A phenylalanine in a loop of the target is the landmark of this site, and the starting nanobody gathers framework and CDR2 side chains around it. The target is a transcriptional regulator from Flavobacterium, possibly just one domain of it. All the structures here, and every effect on binding, come from computation rather than experiment.

Target sequence: MSPLSHFYAKAATDDLNPSHMSLYLALFQTWSINRCQNPISIYRDDIMQLSKIASPATYHKCIKELHNKGYIKYQPSFNPFKSSQVDILIRKTK

Starting nanobody: DVQLVESGGGLVQPGGSLRLSCAASESIIRMFTMAWYRQGPGEQRELVAVINTKGKTNYADSVKGRFTISRDNAKNMVYLLMSNLRPEDTAVYYCNRGWNGPWGQGTQVTVSS

Folding the sequences together gives this model.
């Protein structure tokens, strides 16, 4: 039905915790205000604040796991002046 | 939908100053790092300055010491104070949230004697 319904359907069988869920919602909101277009540019501190993830270690673990499990495509930046890039992967079949 | 409108550009002589403004249509932008970009004739858009939600700033090397980014979250405004302008600063200037589209029309800055 909705792209968010697709996320929750996949998440029901994956080993995700509440931090993964809040992180995905923060990324999804960023994508939504980007007129539902990939890629989105993100700064860690913005996404941590929006997702309520307090620990950088938890943030990095969760974003890599969302990437590895096929929810997003994550391209990190190691230059703090530049943003990282994320694609929301929502157009694949049910 | 969030709209960002740039203003304050114009024609200025080398060594001059301009203050660019970016007005946002919604307050949600105060939760994001905001940035100024510029695109010169025939060039790709480049990042010029960033300011995070706590007011911490960073700049491209080409503008360090000459440009100052600031924000007023109460008014949903972002500013770029440009001093000691050079001909190579000639560009269309855009504000955005960390390279996220869509882009506005921008504001033209022309530095010419």
């Amino acid at each position: 039905m909705s792209p968010l319904s697709h996320f929750y359907a996949k998440a029901a069988t994956d080993d995700l915790n509440p931090s993964h869920m809040s992180l995905y919602l923060a990324l999804f909101q960023t994508w939504s205000i980007n007129r539902c277009q990939n890629p989105i540019s993100i700064y860690r501190d913005d996404i941590m604040q929006l997702s309520k993830i307090a620990s950088p270690a938890t943030y990095h673990k969760c974003i890599k796991e969302l990437h590895n499990k096929g929810y997003i495509k994550y391209q990190p930046s190691f230059n703090p002046f530049k943003s990282s890039q994320v694609d929301i992967l929502i157009r694949k079949t049910k | 939908d969030v709209q960002l409108v740039e203003s304050g550009g114009g024609l200025v002589q080398p060594g001059g100053s301009l203050r660019l403004s970016c007005a946002a249509s919604e307050s949600i932008i105060r939760m994001f790092t905001m940035a100024w970009y510029r695109q010169g004739p025939g060039e790709q858009r480049e990042l010029v300055a960033v300011i995070n939600t706590k007011g911490k700033t960073n700049y491209a090397d080409s503008v360090k010491g000459r440009f100052t980014i600031s924000r007023d979250n109460a008014k949903n405004m972002v500013y770029l104070l440009m001093s000691n302008l050079r001909p190579e600063d000639t560009a269309v200037y855009y504000c955005n949230r960390g390279w996220n589209g869509p882009w506005g029309q921008g504001t033209q800055v022309t530095v010419s004697s």

Numbering runs sequentially along each chain rather than by an antibody scheme. That phenylalanine is target F81, cradled by binder L47, V50, N58 and A60. CDR1 lies against target I33, Y43, D46 and L50, while CDR3 runs past target I33, N34, R35 and the strand carrying I40 and S41. Each trial edits the best design so far, which I call the parent.

## Trial 1: G98L

With G98L, in CDR3, the binder is expected to bind far less tightly. The glycine only grazes target S41 and Y43. Leucine packs against Y43, and binder W99 now meets target F81 and S83, but binder L47, V50 and N58 all lose F81. The added bulk seems to shift the nanobody out of its seat, so we keep the parent.

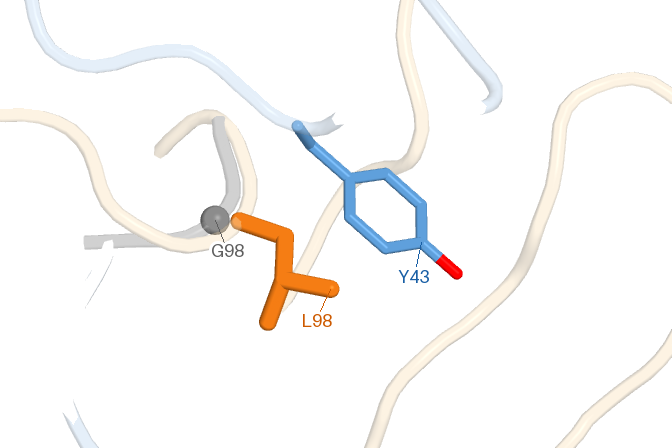
G98L near target Y43, with the old binder laid onto the new pose, the old side chain in gray, the new one in orange and target residues in blue. Here and below, any dashes link polar atoms that lie close in one sampled model; a bond that most other predictions lack is treated as absent in the text.

## Trial 2: G98A

For G98A, the binding outlook is strongly negative. No reliable pose emerges, so there are no new contacts to read. Since even a methyl group is costly, I suspect the loop needs either the close clearance beside target S41 and Y43 or a backbone conformation that favors glycine. G98 stays.

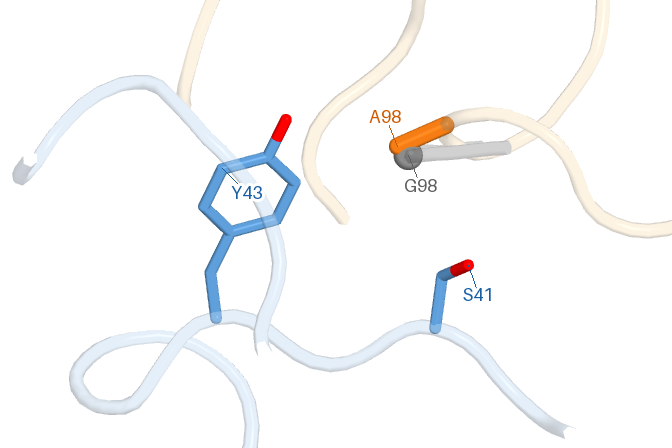
G98A, with target S41 and Y43.

## Trial 3: Y59F

The modelled interface with Y59F, in CDR2, is about as good as the parent's. Both rings only brush target F81, so the hydroxyl apparently contributes little. The edit is not kept.

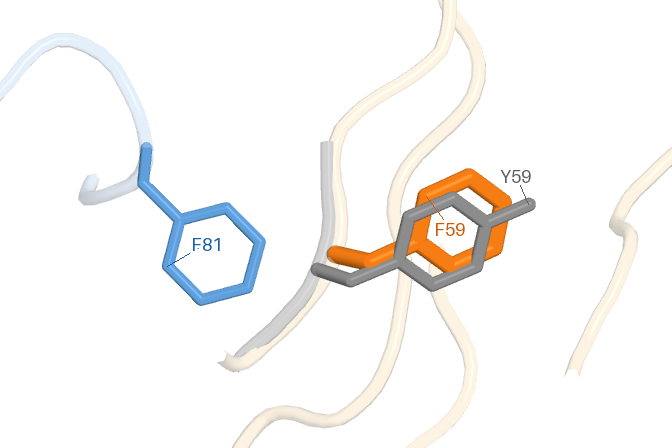
Y59F, with target F81.

## Trial 4: T33L

Following T33L, in CDR1, predicted binding is far weaker. The threonine packs on target Y43 and hydrogen-bonds to target D46 through both backbone and side chain. The leucine variant cannot be placed with confidence, but a larger side chain with no hydroxyl is plausibly a poor neighbor for that carboxylate. We keep T33.

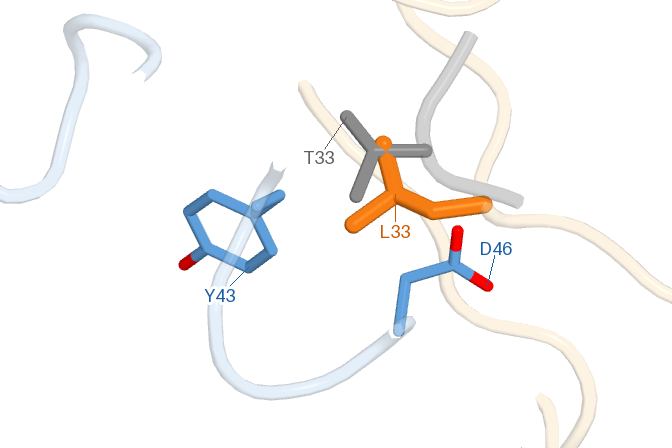
T33L, with target Y43 and D46.

## Trial 5: N100S

With N100S, in CDR3, the binder should bind about as tightly, by prediction. The asparagine packs on target N34, I40 and S41 and hydrogen-bonds to the S41 backbone. Serine gives up the packing but keeps that bond and adds one from its own backbone to S41. Elsewhere, binder D1 loses its salt bridge to target R35. The changes may roughly cancel, and the parent stands.

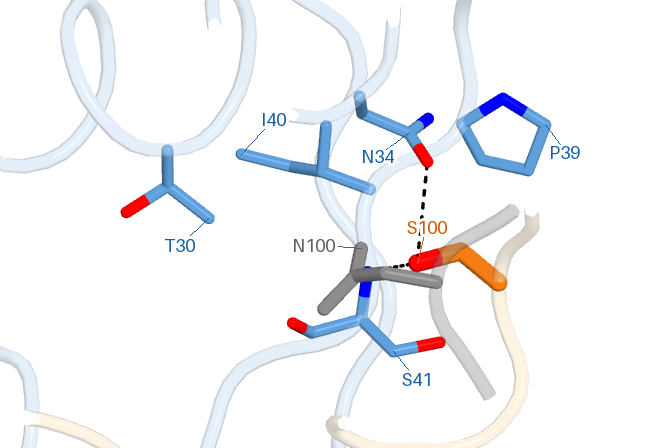
N100S, with target T30, N34, P39, I40 and S41.

## Trial 6: W99N

The computed outlook for W99N, also in CDR3, is positive. For all its size, the tryptophan makes only glancing contact with target S41 and S83. With asparagine, the backbone at this position hydrogen-bonds to S41, although binder N100 stops packing on target I40. Because the new bond uses the main chain, I infer that the smaller residue lets the loop settle against the target strand. W99N is carried forward.

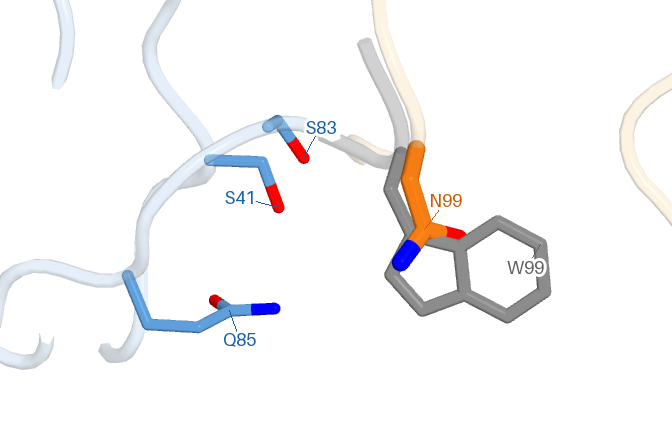
W99N, with target S41, S83 and Q85.

## Trial 7: G101N

The predicted interface with G101N, further along CDR3, is better than the parent's. Glycine offers only a backbone hydrogen bond to target N34. Asparagine preserves it, packs against N34 and hydrogen-bonds to target Q37. An amide can both donate and accept hydrogen bonds, which probably suits these two amide-bearing neighbors. G101N joins W99N in the parent.

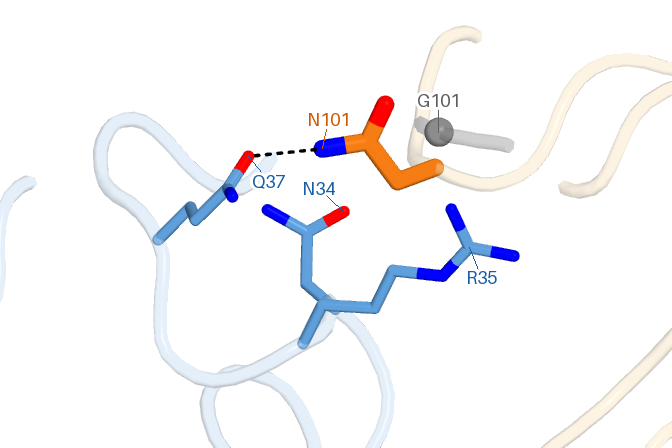
G101N, with target N34, R35 and Q37.

## Trial 8: F32Y

Following F32Y, in CDR1, the binder is predicted to hold the target more tightly. The phenylalanine already packs on target I33, D46 and L50. Tyrosine retains all of that and extends to target T30, packing and hydrogen-bonding there, while binder N101 picks up contact with target R35. The likely benefit is a hydroxyl that finds a partner without disturbing the ring. The parent is now F32Y+W99N+G101N.

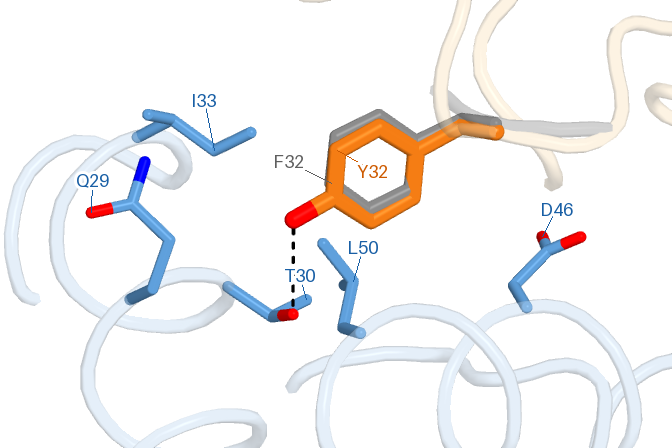
F32Y, with target Q29, T30, I33, D46 and L50.

## Trial 9: Y59K

With Y59K, expected binding is essentially unchanged. Lysine skims target F81 just as tyrosine does. Trading an aromatic ring for a flexible, charged chain to so little effect suggests that this CDR2 position is peripheral. The tyrosine stays.

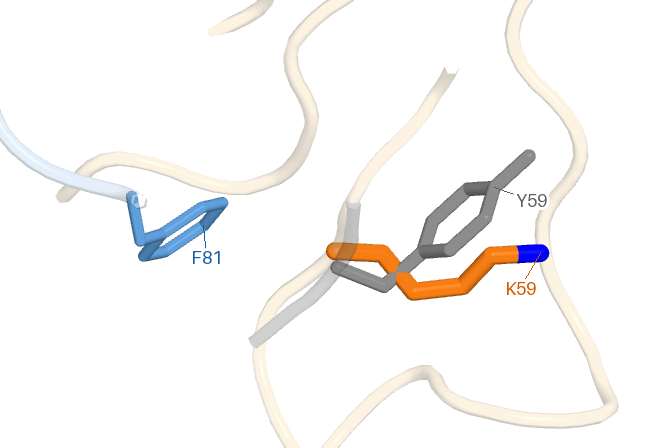
Y59K, with target F81.

## Trial 10: T33V

For T33V, the predicted outlook is negative. Valine has nearly the shape of threonine, and it keeps the packing on target Y43 and the backbone hydrogen bond to target D46. It also packs on D46, but the side-chain hydrogen bond is gone. This is good evidence that the hydroxyl matters, and the extra bulk of leucine may explain its heavier penalty. T33 is retained.

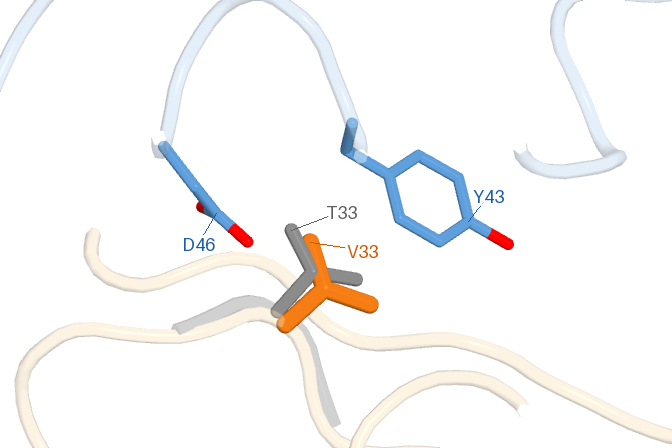
T33V, with target Y43 and D46.

## Trial 11: I28P

The modelled interface with I28P, in CDR1, is far worse than the parent's. Isoleucine only lightly touches target Q29 and I33, and proline makes no consistent contact. The larger change is at binder Y32, which loses its hydrogen bond to target T30 and its packing on T30 and D46. Binder N100 gains packing on target N34, evidently too little to compensate. Proline restricts the backbone and lacks an amide hydrogen, so it probably distorts the loop that presents Y32. We keep I28.

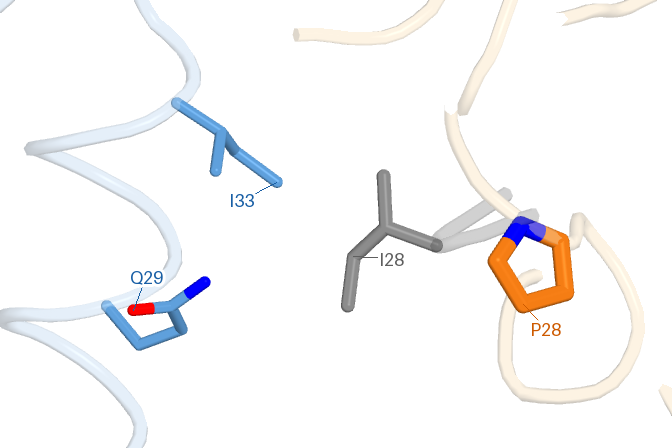
I28P, with target Q29 and I33.

## Trial 12: Y59A

Following Y59A, predicted binding stays about level with the parent's. Alanine still just reaches target F81, and binder Y32 stops packing on target D46 at no evident cost. Even removing the ring makes little difference, and the edit is not adopted.

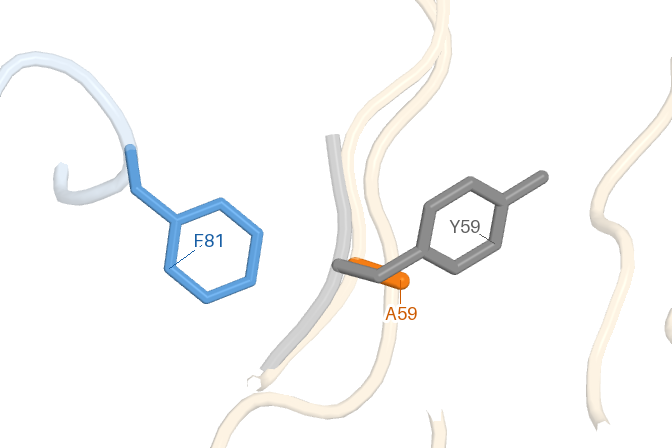
Y59A, with target F81.

## Trial 13: N101H

With N101H, the binder is expected to bind about as tightly. Histidine reproduces the asparagine's backbone hydrogen bond to target N34, its packing on N34 and R35, and its hydrogen bond to Q37, and it adds packing on Q37. Either polar side chain appears able to do this CDR3 job, and N101 stays.

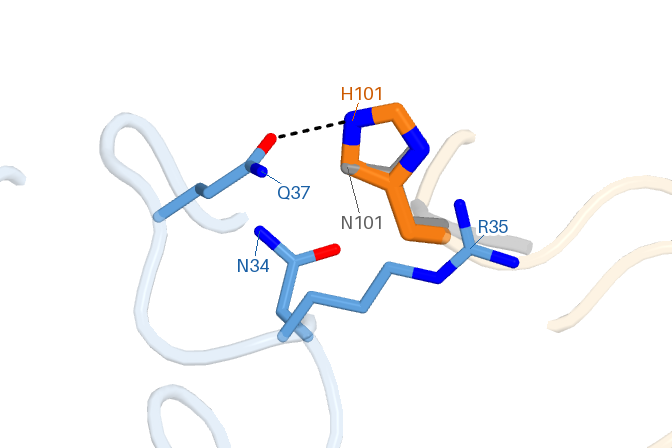
N101H, with target N34, R35 and Q37.

## Trial 14: M31N

For M31N, in CDR1, the computed outlook is neutral. Methionine and asparagine both pack on target L50, so this contact does not seem to demand a long hydrophobic side chain. The parent is unchanged.

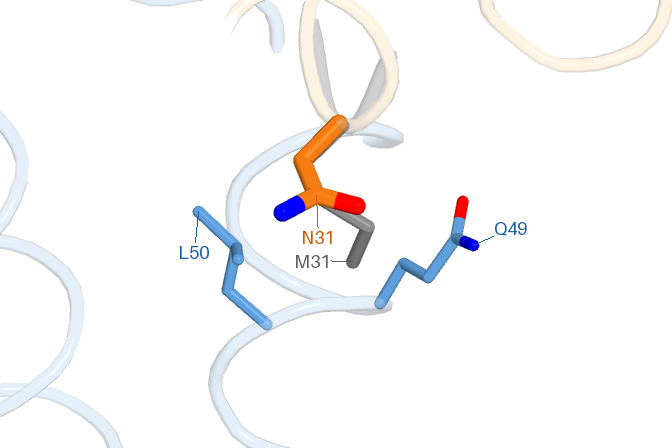
M31N, with target Q49 and L50.

## Trial 15: Y59F

The predicted interface with Y59F, now tried on F32Y+W99N+G101N, is about equal to the parent's. Contact with target F81 remains marginal, and binder Y32 loses its packing on target D46, as it does with Y59A. The hydroxyl looks dispensable in this background too, and we leave Y59 alone.

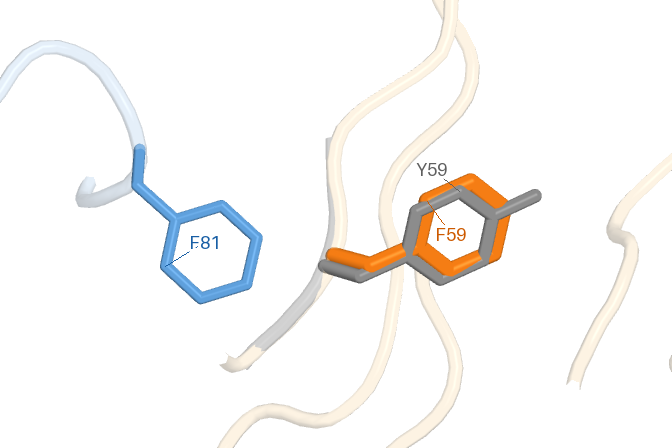
Y59F, with target F81.

## Trial 16: N100E

Following N100E, the binder is predicted to bind less tightly. Glutamate keeps the asparagine's packing on target S41 and its hydrogen bond to that backbone, and adds packing on target I40. The neighbors rearrange, however. Binder R97 gains a hydrogen bond to the S41 backbone but stops packing on target I33, and binder N101 loses both its backbone hydrogen bond and its packing with target N34. Since serine is tolerated here, I suspect the extra length or the charge pulls CDR3 away from the helix. The edit is dropped.

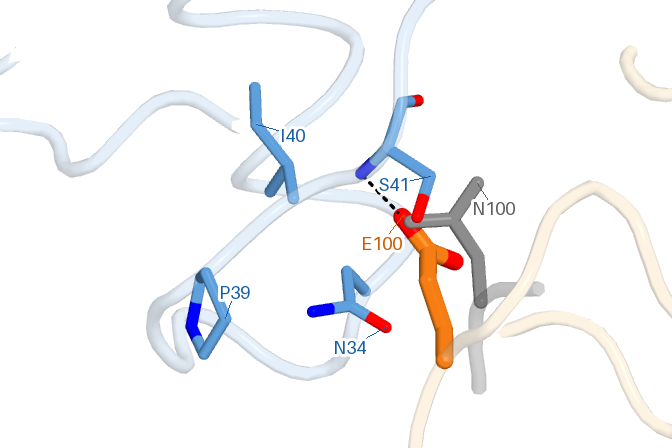
N100E, with target N34, P39, I40 and S41.

## What this target wants

The best design is F32Y+W99N+G101N, with a confidently modelled interface and predicted binding far better than the starting nanobody's.

Final nanobody: DVQLVESGGGLVQPGGSLRLSCAASESIIRMYTMAWYRQGPGEQRELVAVINTKGKTNYADSVKGRFTISRDNAKNMVYLLMSNLRPEDTAVYYCNRGNNNPWGQGTQVTVSS

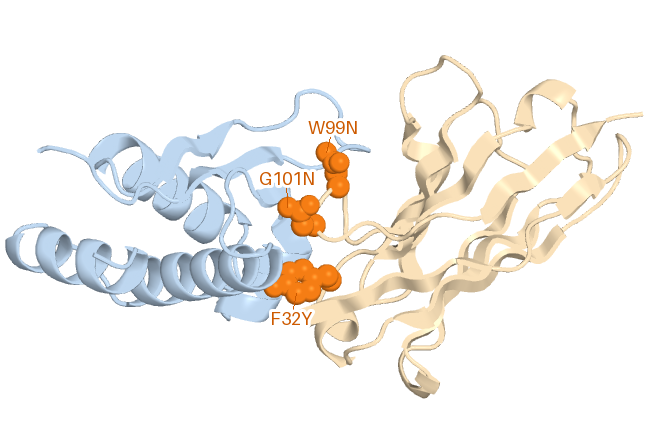
The whole final complex, with the target in pale blue, the binder in pale orange and the side chains that differ from the start as orange spheres.

In CDR1, the predictions favor an aromatic ring with a well-placed hydroxyl at binder position 32, packing on target I33 and L50 and bonding to T30. At binder position 33 they favor threonine, small and able to hydrogen-bond to target D46.

In CDR3, they favor glycine at 98, whose backbone bonds to target S83 in the final model, followed by compact polar residues. That means asparagine rather than tryptophan at 99 and asparagine or serine at 100, both facing target S41, then asparagine or histidine at 101 for target N34 and Q37.

Binder L47, V50, N58 and A60 still cradle target F81, and binder D1, T53 and R97 engage target R35, Q49 and I33 respectively. None of these binder residues was edited, so their preferences are untested. Binder position 59 accepts every replacement tried, and 31 accepts asparagine.

The models argue against adding a side chain at binder position 98, a purely hydrophobic residue at 33, proline at 28 and glutamate at 100. Overall, they favor hydrogen bonds added where they leave the existing loop contacts and the hold on target F81 largely intact.